# Mutating a minibinder against a DUF1828 domain-containing protein

The target was a DUF1828 domain-containing protein from unclassified Spirulinaceae.

Target sequence: MKRAELEALGRSLRRINPSLLRKPADVSTRIWYQGGEPYFDVFVDLKAGEIDWFQVTLRGRFLCWRRDGTGWQTGTTNELQTEVQVLYPASKTVTLDDTLDGQFVHCVQSLLATRADDPLLGRLAAFCTQAYLQVS

Starting binder sequence: GRIIFQFFIPYDADEEHPAFKNAVEIWQKALKKEGLNVSKKDIRKLINQLMEDIDEVDEILKKLGLELIDVMAANLEIGIFFQPDDKPRR

All structures and binding changes here came from a model's predictions of each variant's interface, and none was measured.

## Round 1: Ile26 to Tyr and Asp85 to Glu

Mutating binder Ile26 to Tyr and Asp85 to Glu was predicted to strengthen binding, and this became the working design. In the first helix, Ile26 had rested against target Thr82 and Lys92, whereas the larger Tyr reached Val84 and Ser91. The binder shifted, and its Ile4 lost some packing. Loop position 85 made no lasting contact either way, so Tyr26 seemed the likelier contributor, though it was not tested alone.

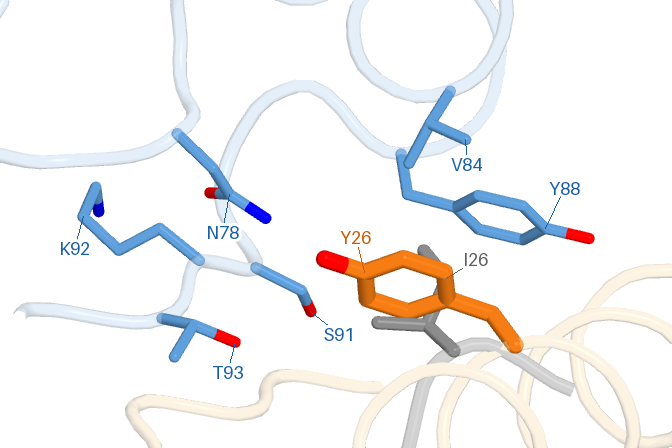
Ile26 to Tyr near target Val84, Ser91 and Lys92, with the old side chain gray, the new one orange and target residues blue. The close-ups each come from a single predicted structure, whose polar contacts are dashed; the discussion ignores those that don't recur across predictions.

## Round 2: Ala73 to Met

Ala73 to Met left predicted binding about the same and was not kept. In the binder's second strand, Ala had made no stable contact, while Met touched target Val27 and formed a backbone hydrogen bond with Ser28. These extra contacts brought no evident benefit.

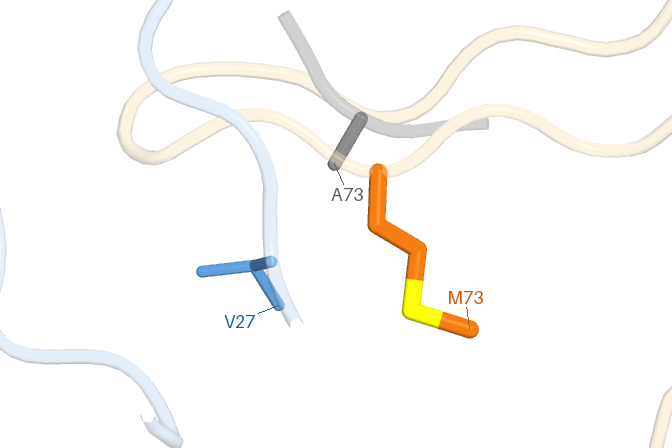
Ala73 to Met beside target Val27.

## Round 3: Phe5 to His and Asn75 to Trp

Together, Phe5 to His and Asn75 to Trp were predicted to weaken binding greatly and were dropped. Phe5 had packed against target Thr93, and Asn75 had grazed target Leu20. The variant could not be placed reliably, so either a more polar first strand or a bulky ring in the loop could have been responsible.

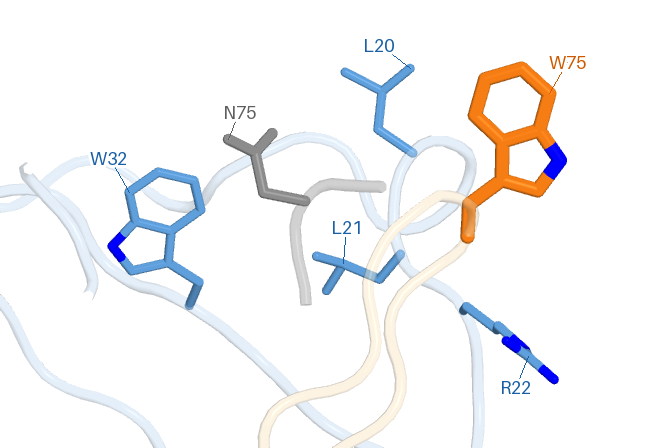
Asn75 to Trp, overlaid on the earlier pose near target Leu20, Leu21, Arg22 and Trp32.

## Round 4: Met72 to Tyr

Predicted binding was essentially unchanged by Met72 to Tyr, so Met stayed. The ring preserved this second-strand position's contact with target Trp53 and added one with Arg30, suggesting room for an aromatic side chain.

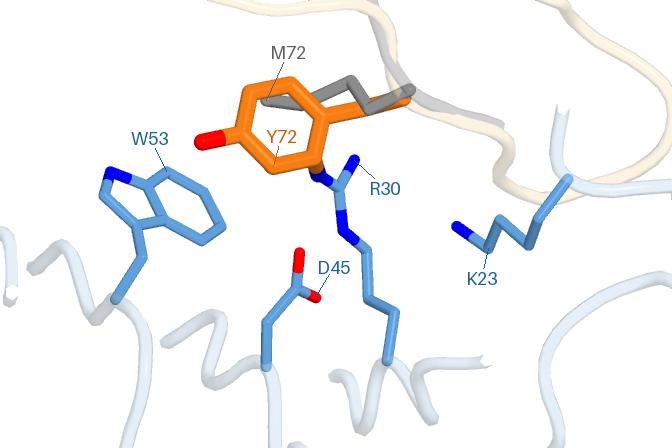
Met72 to Tyr among target Lys23, Arg30, Asp45 and Trp53.

## Round 5: Gln6 to Met and Ala19 to Asp

The combination of Gln6 to Met and Ala19 to Asp was predicted to weaken binding and was set aside. Met6 kept the backbone pairing with target Lys92 and added hydrophobic contacts with Phe62 and Val94, but gave up the hydrogen bond to target Gln55. That may have been a poor trade, although the helix mutation at 19, which made no lasting target contact, could also have caused the loss.

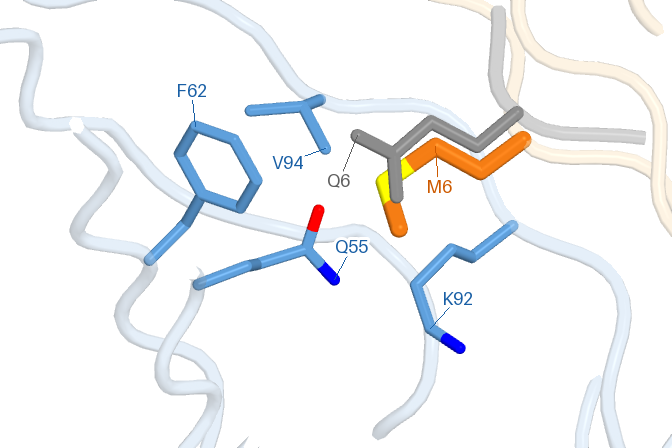
Gln6 to Met among target Gln55, Phe62, Lys92 and Val94.

## Round 6: Asn75 to Pro

Asn75 to Pro was predicted to strengthen binding and joined the working design. This loop residue merely exchanged a light touch on target Leu20 for light touches on Asn17 and Ser19. Elsewhere, binder Asp70 gained a salt bridge to target Arg30, and binder Tyr11 and Met72 reached target Leu21 and Phe43, respectively. Proline restricts the backbone, so it may have held the loop in a shape that positioned its neighbors well.

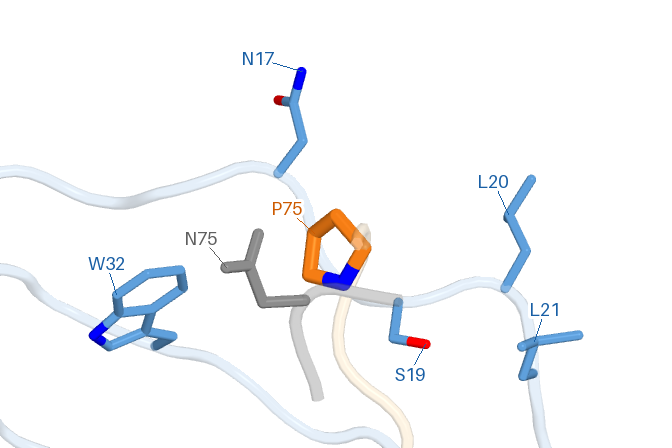
Asn75 to Pro near target Asn17, Ser19 and Leu20.

## Round 7: Phe8 to Gln and Ile54 to Glu

Changing Phe8 to Gln and Ile54 to Glu sharply weakened predicted binding, and neither was kept. Phe8 had lain against target Ala90, with a backbone hydrogen bond to Ser91, while Ile54 in the third helix had touched target Lys23. No dependable complex emerged, plausibly because two hydrophobic contact residues became polar at once.

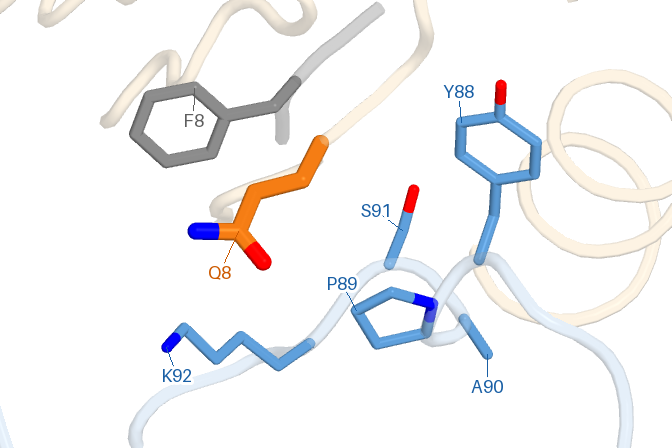
Phe8 to Gln beside target Tyr88, Pro89, Ala90 and Ser91.

## Round 8: Ala74 to Phe and Phe81 to His

Ala74 to Phe with Phe81 to His was predicted to weaken binding severely and was discarded. Ala74 had just brushed target Ser19, and Phe81 in the third strand had leaned on target Trp53. Crowding at 74 or poorer aromatic packing at 81 was possible, but the variant's placement was too uncertain to tell.

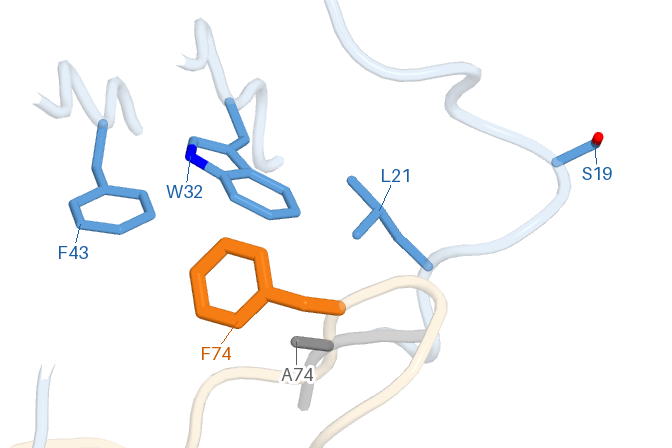
Ala74 to Phe near target Ser19, Leu21, Trp32 and Phe43.

## Round 9: Phe8 to Tyr and Glu77 to Asp

With Phe8 to Tyr and Glu77 to Asp, predicted binding fell steeply, so the working design stood. The binder no longer docked convincingly. Since Glu77 had held no stable contact, the new hydroxyl may have fitted poorly where Phe8 met target Ala90, though the two mutations were not separated.

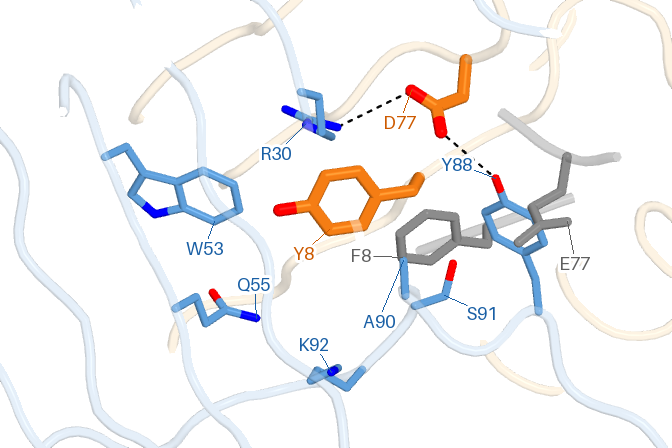
Phe8 to Tyr and Glu77 to Asp, with target Trp53, Gln55, Tyr88 and Ala90.

## Round 10: Pro75 to His

Mutating Pro75 to His was predicted to weaken binding, and Pro was retained. Where Pro had only skimmed the surface, His packed against target Ile16 and Trp32 and hydrogen-bonded to the backbone of Asn17. Losing despite those gains suggested that loop shape mattered more here than direct contact.

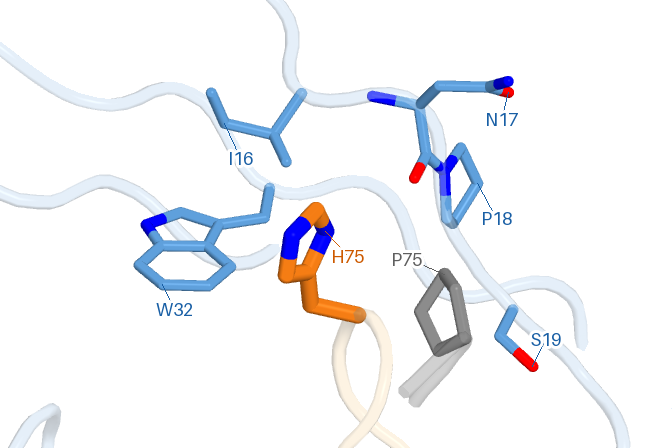
Pro75 to His near target Ile16, Asn17 and Trp32.

## Round 11: Met72 to His and Phe81 to Leu

A large loss of predicted binding followed Met72 to His and Phe81 to Leu, and both were rejected. The old residues had shared target Trp53, with Met72 also reaching target Phe43. The variant had no trustworthy pose, but a polar ring and a smaller aliphatic side chain may have covered this aromatic patch poorly.

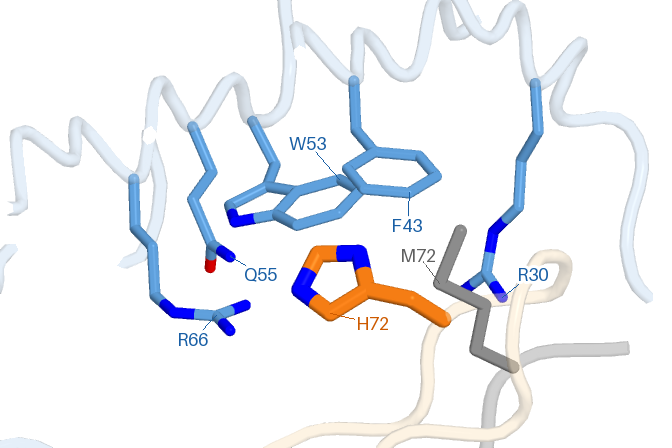
Met72 to His, overlaid on the earlier pose near target Arg30, Phe43 and Trp53.

## Round 12: Phe8 to Asn and Met72 to Leu

Phe8 to Asn plus Met72 to Leu was predicted to weaken binding greatly and went no further. Asn8 preserved the backbone hydrogen bond to target Ser91 but lost the packing on Ala90. The branched Leu72 left target Phe43 and Trp53 and only grazed Arg30 and Asp45. The binder moved, breaking its Asp70 salt bridge, perhaps because two hydrophobic anchors had loosened together.

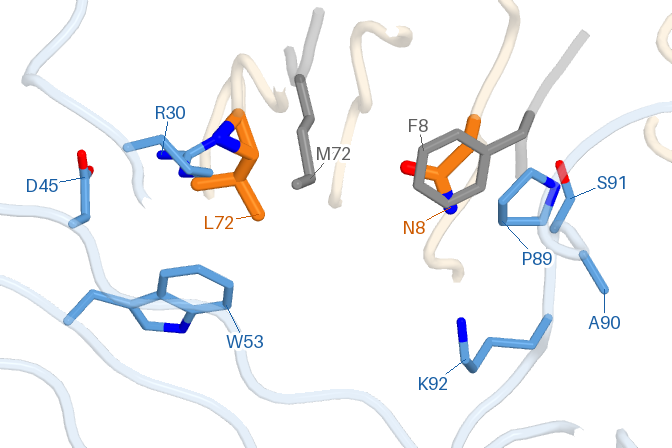
Phe8 to Asn and Met72 to Leu, with target Arg30, Asp45, Trp53, Ala90 and Ser91.

## Round 13: Arg2 to Thr and Phe8 to Leu

Predicted binding was much weaker with Arg2 to Thr and Phe8 to Leu, so neither was adopted. Arg2 had packed and paired its backbone with target Leu96, and the variant could not be confidently positioned. Leu is still hydrophobic, hinting that the site by target Ala90 needed the shape of Phe, although Thr2 could have shared the blame.

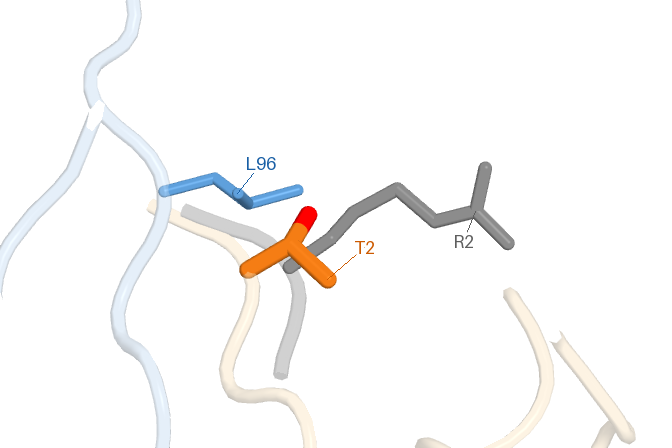
Arg2 to Thr beside target Leu96.

## Round 14: Phe7 to Arg and Glu77 to Lys

Introducing Phe7 to Arg and Glu77 to Lys was predicted to weaken binding drastically, and both were dropped. Phe7 had only lightly touched target Ser91, Lys92 and Thr93, and Glu77 had no regular partner, so the old contacts explained little. No reliable complex was obtained. Added positive charge may have been unwelcome on a target face bearing several Arg and Lys residues.

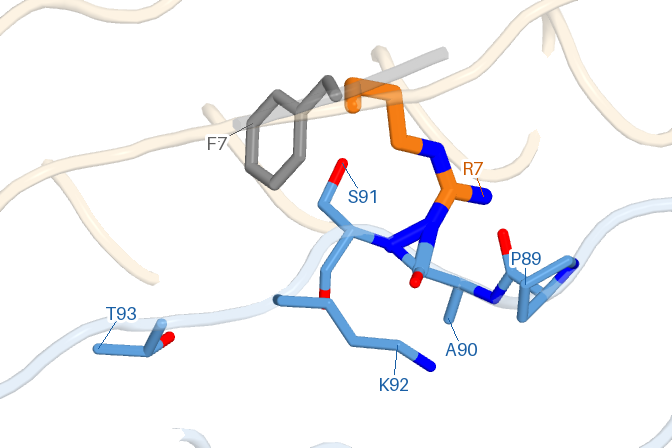
Phe7 to Arg alongside target Ser91, Lys92 and Thr93.

## Round 15: Phe5 to Gln

On its own, Phe5 to Gln greatly weakened predicted binding, and Phe stayed. Without the ring that had covered target Thr93, the binder found no convincing position. A flexible, polar amide was probably a poor substitute for a flat surface beside the paired strands.

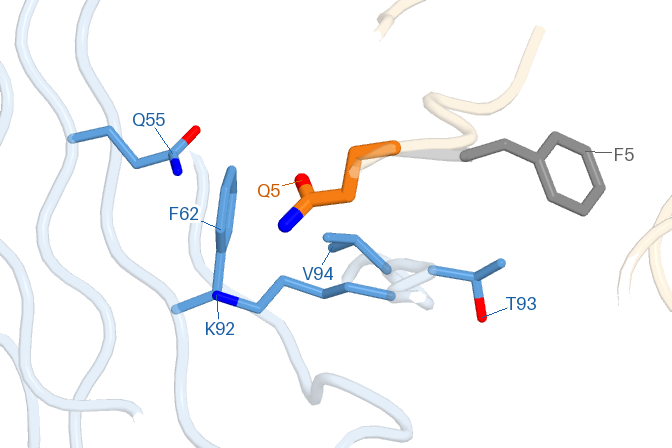
Phe5 to Gln near target Lys92, Thr93 and Val94.

## Round 16: Phe5 to His and Tyr26 to Val

Pairing Phe5 to His with Tyr26 to Val was predicted to weaken binding, leaving the working design as it was. His5 still packed on target Thr93 and added a hydrogen bond to it. Val26 touched target Leu87, whereas Tyr26 by now had no persistent contact. Binder Tyr11 lost target Leu21, but the contacts did not clearly explain the decline. His did less harm than Gln had, consistent with a preference for a ring at 5.

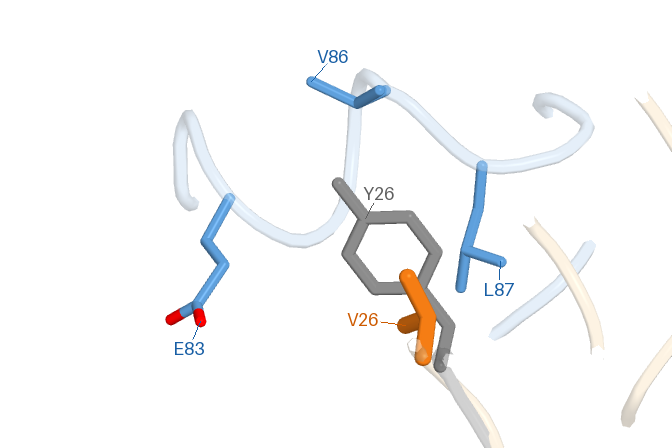
Tyr26 to Val near target Glu83, Val86 and Leu87.

## Round 17: Tyr26 to His and Met72 to Phe

Tyr26 to His and Met72 to Phe were predicted to strengthen binding, and both were carried forward. His26 just brushed target Ser91, while Phe72 kept target Phe43 and Trp53 and added Arg30. A nonpolar ring plausibly suited those aromatics and the flat face of the arginine. However, the similar Tyr72 had been neutral in an earlier background, and Phe72 was not tested alone, so the gain belonged to the pair.

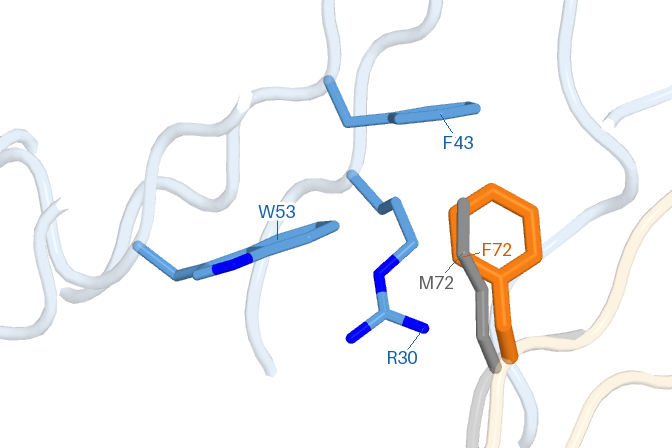
Met72 to Phe among target Arg30, Phe43 and Trp53.

## Round 18: Ala19 to Asp

Ala19 to Asp alone was predicted to weaken binding sharply and was discarded. Neither residue consistently touched the target, so contacts offered no explanation. Asp favors helices less than Ala and may have disturbed the binder's first helix. This also cast doubt on blaming Met6 in round 5.

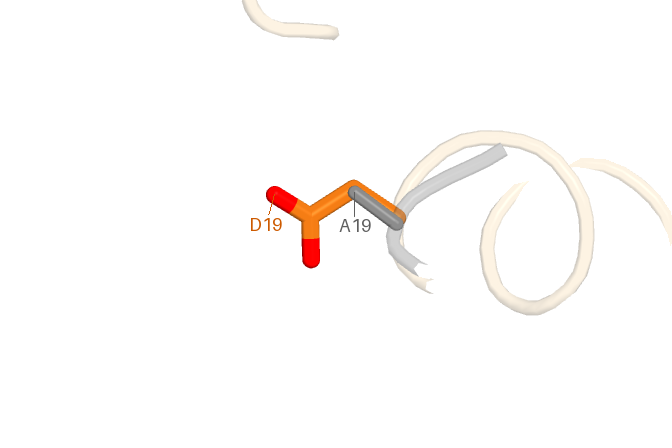
Ala19 to Asp, with no target residue close enough to be drawn.

## Round 19: Arg2 to Asn and Glu77 to Phe

Changing Arg2 to Asn and Glu77 to Phe was predicted to strengthen binding, and both entered the working design. Asn2 kept the backbone hydrogen bond with target Leu96 and packed against it, which Arg2 had stopped doing. Glu77 had come to rest on target Tyr88, and Phe extended that contact to Trp32 and Pro89. Binder Asp70 also regained a salt bridge to target Arg66. Replacing a charge with a ring in that hydrophobic cluster was a plausible cause, though Asn2 may have helped.

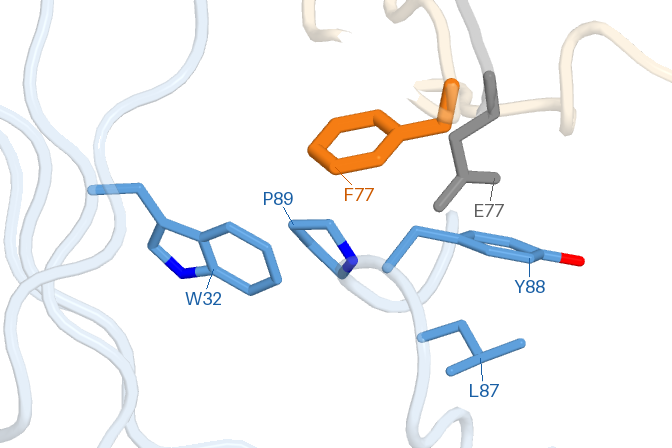
Glu77 to Phe among target Trp32, Leu87, Tyr88 and Pro89.

## The resulting design

The round 19 design was the best overall, with a confidently modelled interface and much stronger predicted binding than the start. It carried Arg2 to Asn, Ile26 to His, Met72 to Phe, Asn75 to Pro, Glu77 to Phe and Asp85 to Glu.

Final binder sequence: GNIIFQFFIPYDADEEHPAFKNAVEHWQKALKKEGLNVSKKDIRKLINQLMEDIDEVDEILKKLGLELIDVFAAPLFIGIFFQPEDKPRR

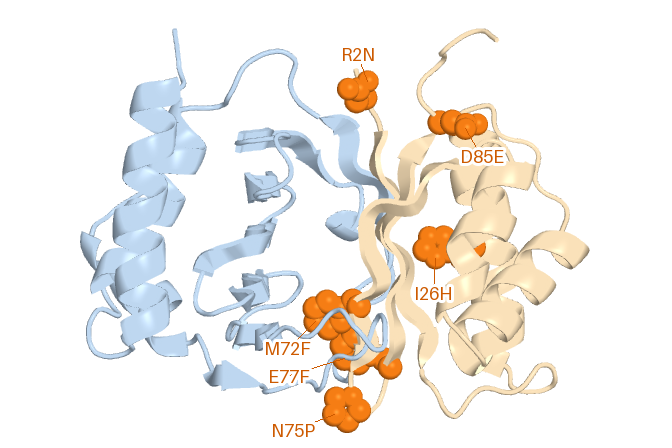
The final complex, with the target pale blue, the binder pale orange and side chains that differ from the start as orange spheres.

## What this target wants from a binder

The predictions favored a binder strand running along target residues 91 to 96, held by backbone hydrogen bonds from binder positions 2, 4, 6 and 8. Phe5 over target Thr93 had the most direct support among its side chains. Phe7, Phe8 and Gln6, which hydrogen-bonded to target Gln55, also looked worth keeping, though they were only changed alongside other mutations.

They also favored aromatic side chains on the target's aromatic patches: Phe72 against target Phe43 and Trp53, Phe81 against target Trp53, and Phe77 against target Trp32, Tyr88 and Pro89. Pro was the best residue tried at loop position 75. Binder Asp70, never mutated, supplied an acidic partner for target Arg30 and Arg66.

The predictions disfavored Gln at 5, His at 75 and Asp at 19, even though position 19 lay outside the interface. Every pair that replaced Phe7, Phe8 or Phe81 also fared badly, even with a similar side chain, so a new design would do best to preserve those rings.